Substitutions in a helical minibinder against a STAS/SEC14 domain protein

The binder covers a largely helical surface on a STAS/SEC14 domain-containing protein from Alphaproteobacteria. Aromatic and aliphatic side chains form a greasy patch there, with charged residues around its edge.

Target sequence: MDADCAYRHCVGAIHGSVTLAVQRDMLWISVTKEAAGEDLLECFRHALASGHLATKMPTLVDLSSFTGNVDWQAIDQIRQLAPWGTGKGPRSRVAYVSRDSFFRFMLKIVEVLFPMTSHRQFDDQAHALEWLGEQR

Starting binder, 86 residues: NKKLTEEEKEIIKELKKEIKELEKELKELEKENEGRPEPSEYREAFEEAAQILINSFDKNSPEKTIKQLQSLVSAGKLIIKLIKAN

A model of the two together, with the target as the first chain:
Amino acid sequence: MDADCAYRHCVGAIHGSVTLAVQRDMLWISVTKEAAGEDLLECFRHALASGHLATKMPTLVDLSSFTGNVDWQAIDQIRQLAPWGTGKGPRSRVAYVSRDSFFRFMLKIVEVLFPMTSHRQFDDQAHALEWLGEQR
Amino acid sequence: NKKLTEEEKEIIKELKKEIKELEKELKELEKENEGRPEPSEYREAFEEAAQILINSFDKNSPEKTIKQLQSLVSAGKLIIKLIKAN
């Protein structure tokens, strides 16, 4: 981690892990293999309790090593944790790094569950970060 | 081995049936909740995702297809739960 990391938490096992970091006022999430939705939910709970997680942060979700499926019960619980994306200014952005062509179908449902944020899928991290950098 | 087994065909058929039943229920909930924008937004998102996913099945392994259909069914059930909780 570089010196600007304010928060980092990792939950998981050999079957998959979730890492959530807050660095340079940006939220970084990495989900690997078949990580459980409960591990993602735990990371969000831990991050909120830490005081470092804000509801209007540019967010990168790295799904490039994720091989599982969306756990909609966990997503619903995350939705209930905070008023994600509310506040003054432009809508906050969530970028998803994945080459999985079917993930964009699931994103349409995610958009309905999180209507105060903008969601977009990218094949690679560089394009995702470029799009997140436009959020000012 | 790229051909669907009879078991896989039956699982996919049942999942497609569940998706159509969810679409019907979402349409009924939308009618019962006239004046609320959320039910129509949820139904439209679910139907679009279902149409795209079903039209793209031949691009994946049978195992992945089944898992994606199961995830979509789970999403539809969540949407119905959210509408009814109001």

The patch includes the target's W72, F102, F105, I109, V112 and L113, bordered by D76, R79 and K108, and the binder meets it mainly with its second and third helices. Nothing here is measured in a lab: the structures are computed, and each effect is called from a prediction of the interface. Every design is made from the best design so far and compared with it. Substitutions always refer to the binder.

S56D is predicted to be neutral. The binder's S56, in a loop, rests against the target's F102, whereas the aspartate finds no steady partner. A charged group has little to offer a phenyl ring, but the serine contact seems to be worth little too. The starting design stays in place.

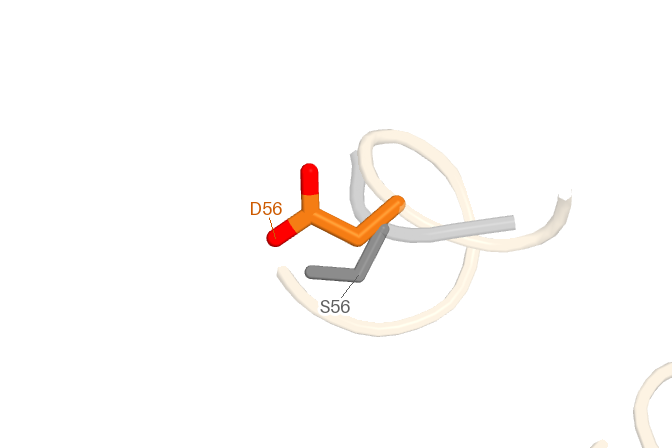
S56D, with the old binder laid onto the new pose and no target residue close enough to draw; close-ups show the old side chain in gray, the new one in orange and target residues in blue. Here and below, any dashes link polar atoms that lie close in one sampled model; the text follows the consensus of the predictions, so the two can differ.

L82N makes no appreciable difference to the calculation. Leucine at this third-helix position packs against the target's R79, while the more polar asparagine only grazes the target's R79, V112 and L113. Elsewhere, the binder's E48 picks up a contact with the target's F105. The leucine's packing appears dispensable, though nothing is gained by replacing it, and it stays.

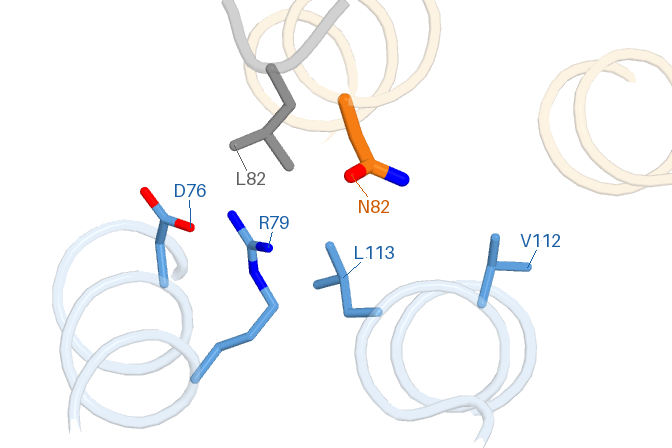
L82N with the target's D76, R79, V112 and L113.

E41L is predicted to be beneficial. Both glutamate and leucine at this second-helix position merely brush the target's V112, so the local contacts do not explain the gain. Farther away, the binder's K67 forms a salt bridge with the target's E34 and a backbone hydrogen bond to its N69. Removing a charge near the greasy patch may help the binder settle, but that is an inference. E41L is carried forward in the best design so far.

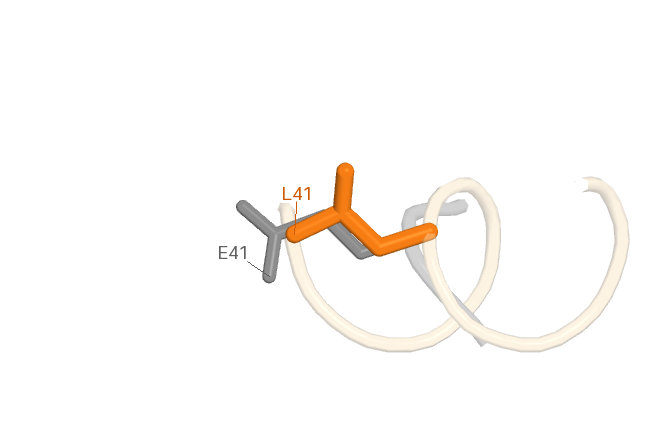
E41L, with no target residue near enough to be drawn.

A75D is strongly disfavored by the calculation. The alanine, on the third helix, packs against the target's W72 and I109, and with aspartate there the binder has no reliable predicted placement. A larger, charged side chain would have to shed its water and fit between hydrophobic residues, which probably accounts for the loss. Alanine is retained.

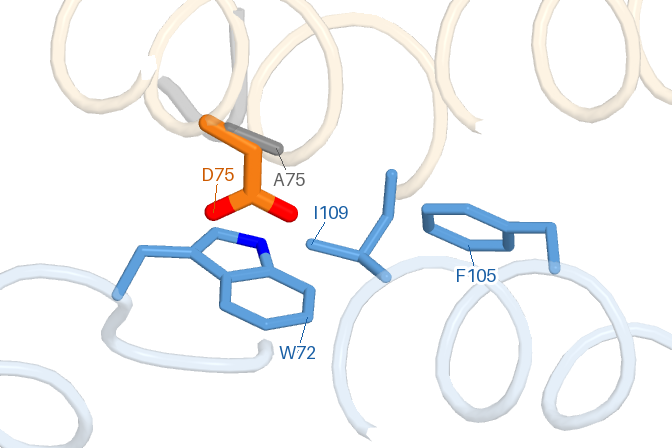
A75D laid onto the earlier design's pose, with the target's W72, F105 and I109.

Y42A is predicted to be harmless. Alanine still packs on the target's V112, as the tyrosine does, suggesting that this second-helix contact does not need a ring. The binder's I52 and L82 gain packing on the target's F102 and R79, respectively. Meanwhile, binder K64 loses a salt bridge to target D100, and binder K67 loses its links to target E34 and N69. Those polar contacts therefore look expendable or easily offset. With no net gain, tyrosine stays.

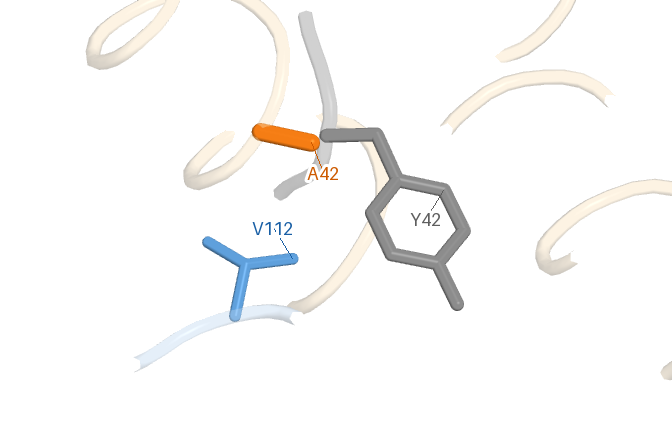
Y42A beside the target's V112.

I79L is favored by the calculation. Isoleucine on the third helix hardly reaches the target's I109, but leucine packs against it. The binder's Q68 also gains packing on the target's F105, and its L82 on the target's R79. The two isomers are similarly hydrophobic, so shape is the likely reason: leucine branches one carbon farther from the backbone and generally sits more comfortably in a helix. The best design so far now carries E41L/I79L.

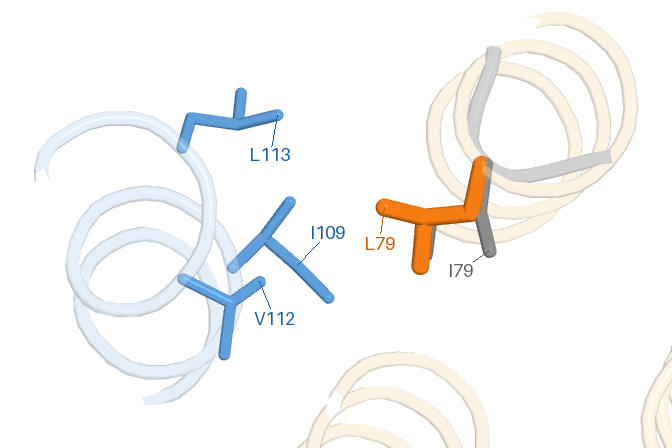
I79L with the target's I109, V112 and L113.

A45L comes out neutral in the prediction. The alanine on the second helix packs on the target's V112, while leucine lies against the target's K108 and I109 instead. The binder's A49, I52 and L53 all gain contact with the target's F102, but A49 leaves target I109, and I52 leaves target R104 and K108. The extra bulk seems to be absorbed by trading one set of contacts for another, and it is not kept.

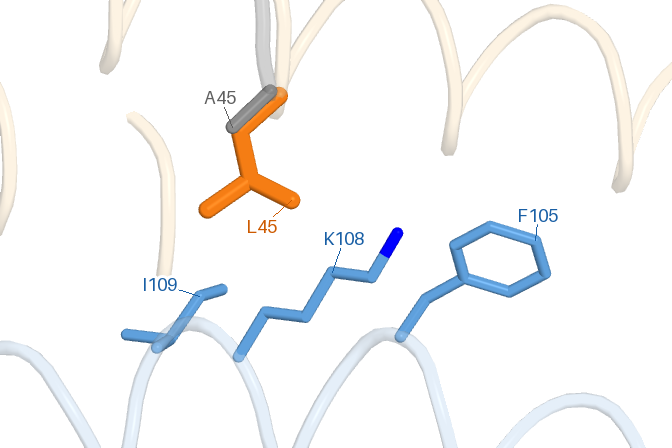
A45L, with the old binder laid onto the new pose and the target's F105, K108 and I109 drawn.

S56N is also predicted to be neutral. In the best design so far, this loop serine has no consistent target contact, and asparagine only skims the target's S101. Together with the aspartate result, this suggests that the position contributes little with any of these small polar side chains. Serine remains.

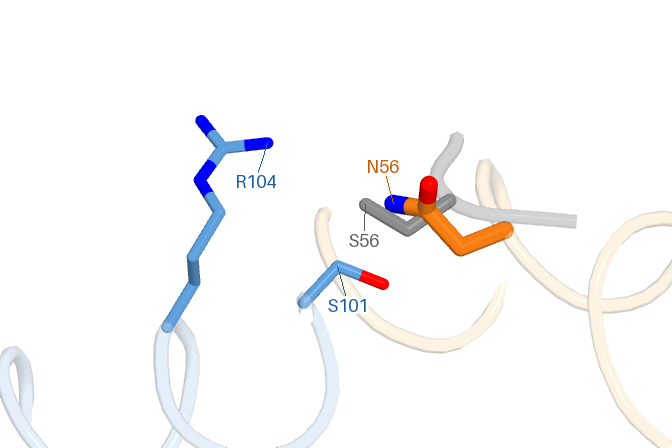
S56N near the target's S101 and R104.

A75L is predicted to be highly deleterious. Leucine packs on the same target residues as alanine, W72 and I109, but the binder's second helix pays for it: A45, A49 and I52 lose their contacts with the target's V112, I109 and R104, respectively. The binder's L53 gains packing on target F102, which evidently does not compensate. Since both a charged and a hydrophobic replacement fare badly, size is the likely common problem. Alanine presumably lets the binder lie close to the target, and it stays.

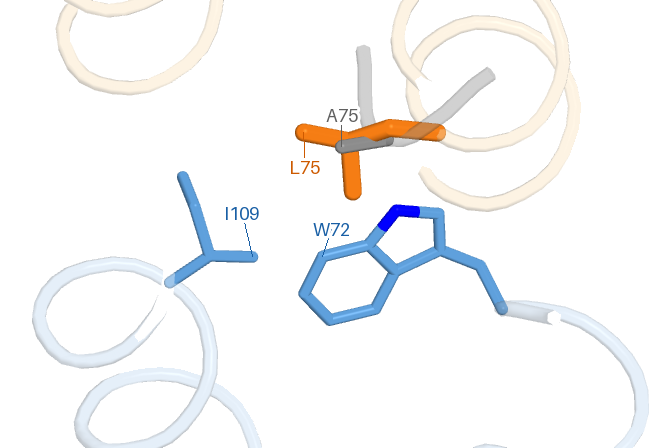
A75L with the target's W72 and I109.

L72M has no clear effect on the prediction. The binder's L72, on the third helix, is only in marginal contact with the target's F105, and methionine packs against it. A flexible, sulfur-containing side chain is a reasonable partner for an aromatic ring, yet the added contact brings no computed benefit, so leucine is retained.

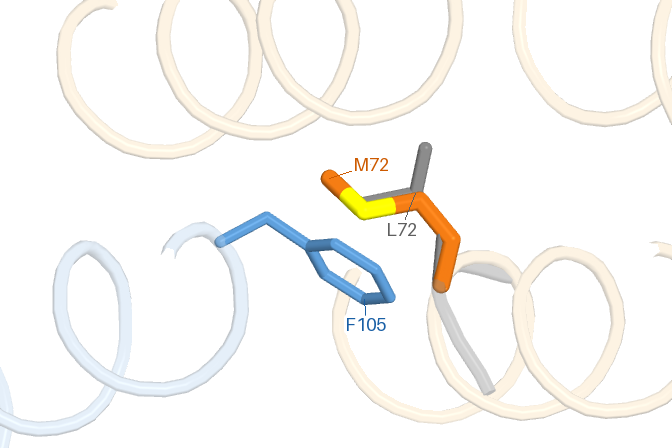
L72M beside the target's F105.

L41F is predicted to be harmless. Phenylalanine, like leucine, does no more than brush the target's V112. The two uncharged, hydrophobic residues perform alike, which fits the idea that the earlier gain comes from replacing glutamate rather than from a precise fit. L41 is kept.

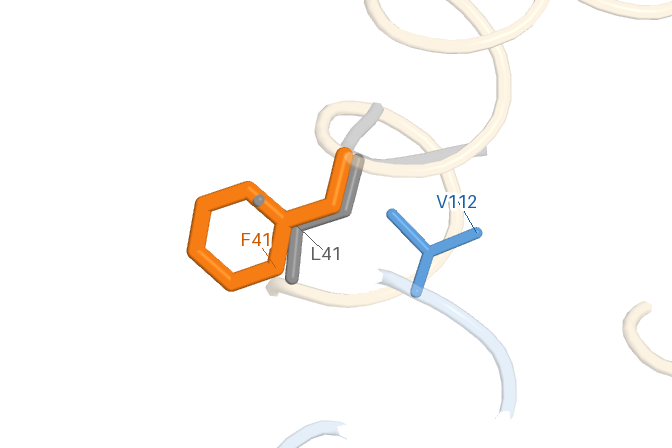
L41F beside the target's V112.

L72F is neither favored nor disfavored by the calculation. The new ring packs on the target's F105, which leucine scarcely reaches. As with methionine, a fuller contact does not make a better design. This position seems to have room for several hydrophobic shapes without preferring any, and leucine stays.

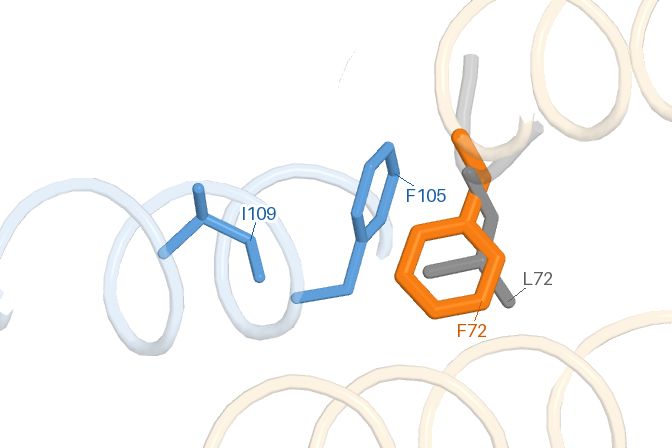
L72F with the target's F105 and I109.

Q68H is predicted to be neutral. Glutamine on the third helix lies against the target's F102 and F105, while histidine keeps only the F102 contact. Both are polar side chains with a flat end that can rest on an aromatic ring, which may be why they are interchangeable here. The substitution is not carried forward.

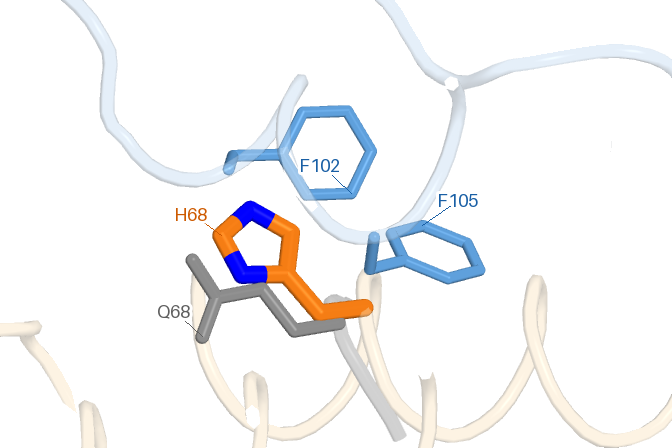
Q68H with the target's F102 and F105.

L79Y is predicted to be very harmful. Leucine packs on the target's I109, but tyrosine lands on the target's V112 and the binder shifts position. The binder's Y42, A45 and E48 make new contacts with the target's I109, K108 and F105, respectively. In exchange, binder A45 leaves target V112, A49 leaves I109, and I52 leaves R104. The long, rigid side chain with its polar tip probably cannot fit the space that suits leucine, so leucine is retained.

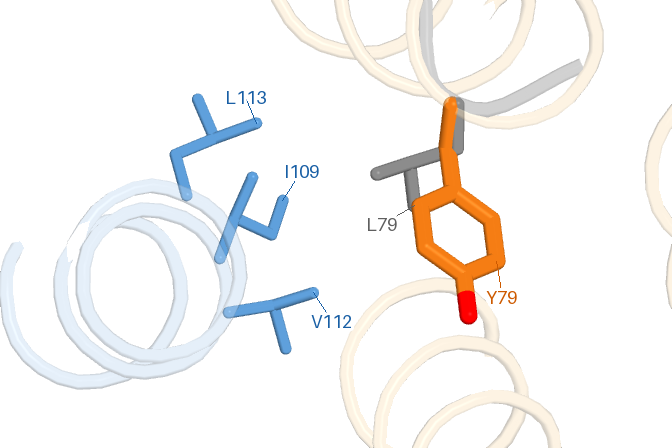
L79Y with the target's I109, V112 and L113.

E28Q leaves the prediction essentially unchanged. The position is on the binder's first helix, and neither glutamate nor glutamine makes a lasting contact with the target. Removing a charge away from the interface appears to do nothing, and E28 stays.

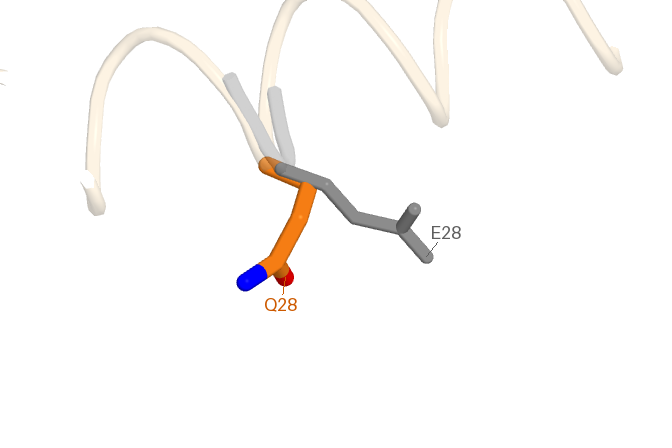
E28Q, with no target residue within drawing range.

A49Q is disfavored by the calculation. Alanine on the second helix packs on the target's F105 and I109. Glutamine keeps both contacts and adds hydrogen bonding to the backbone of the target's F105 and M106. However, the binder's E48 loses its salt bridge with the target's K108, and its I52 comes off the target's R104 and K108. The longer side chain likely props this part of the helix away from the target, costing more than the hydrogen bonding returns. Alanine is kept.

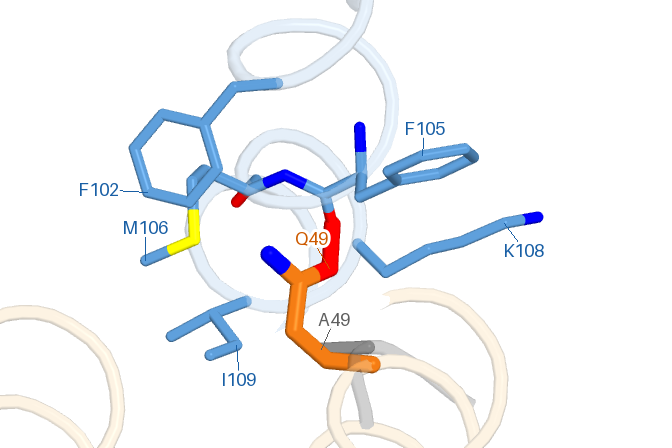
A49Q with the target's F102, F105, M106, K108 and I109.

Y42F is predicted to be neutral. Phenylalanine packs on the target's V112 just as tyrosine does. Given the alanine result, neither the hydroxyl nor the ring seems necessary, and the substitution is not adopted.

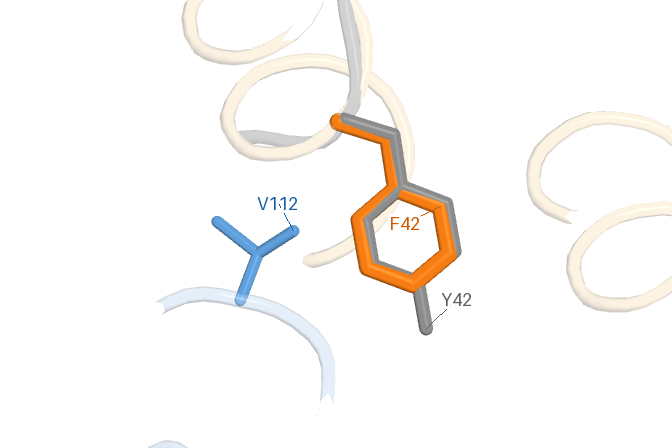
Y42F beside the target's V112.

The best design overall is E41L/I79L. It is strongly favored over the starting binder by the calculation, and its interface is predicted with confidence.

Final binder sequence: NKKLTEEEKEIIKELKKEIKELEKELKELEKENEGRPEPSLYREAFEEAAQILINSFDKNSPEKTIKQLQSLVSAGKLLIKLIKAN

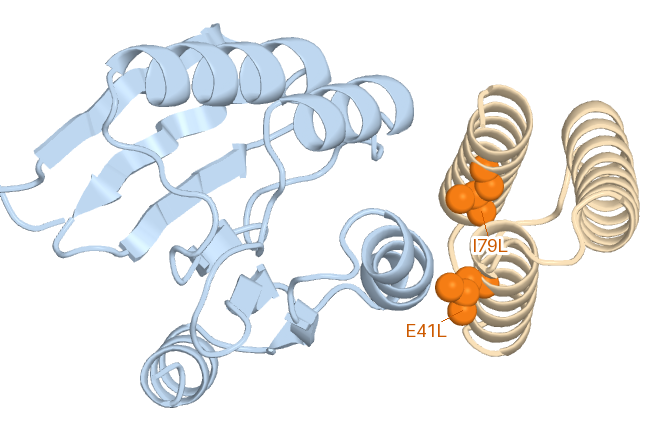
The final complex, with the target in pale blue, the binder in pale orange and the side chains that differ from the start as orange spheres.

For this target, the predictions favor a close hydrophobic fit around its W72, F105 and I109. On the binder, that means alanine at 75 and 49, and leucine at 79 in preference to isoleucine or tyrosine. Binder position 41 does better with leucine or phenylalanine than with glutamate, although it hardly touches the target.

Several untested binder residues complete the modelled interface. I52 packs on the target's R104, F105 and K108, L78 packs on its W72, D76 and L113, and S71 hydrogen bonds to its W72. At the edge, binder E48 and K64 form salt bridges with target K108 and D100. Binder positions 28, 42, 45, 56, 68, 72 and 82 tolerate the replacements tried, without benefit.

The predictions argue against added bulk or charge at binder position 75, a large aromatic residue at 79, and a long polar one at 49. An extra contact is no gain in itself, especially when it comes at the expense of the second helix's packing along the target's R104 to V112.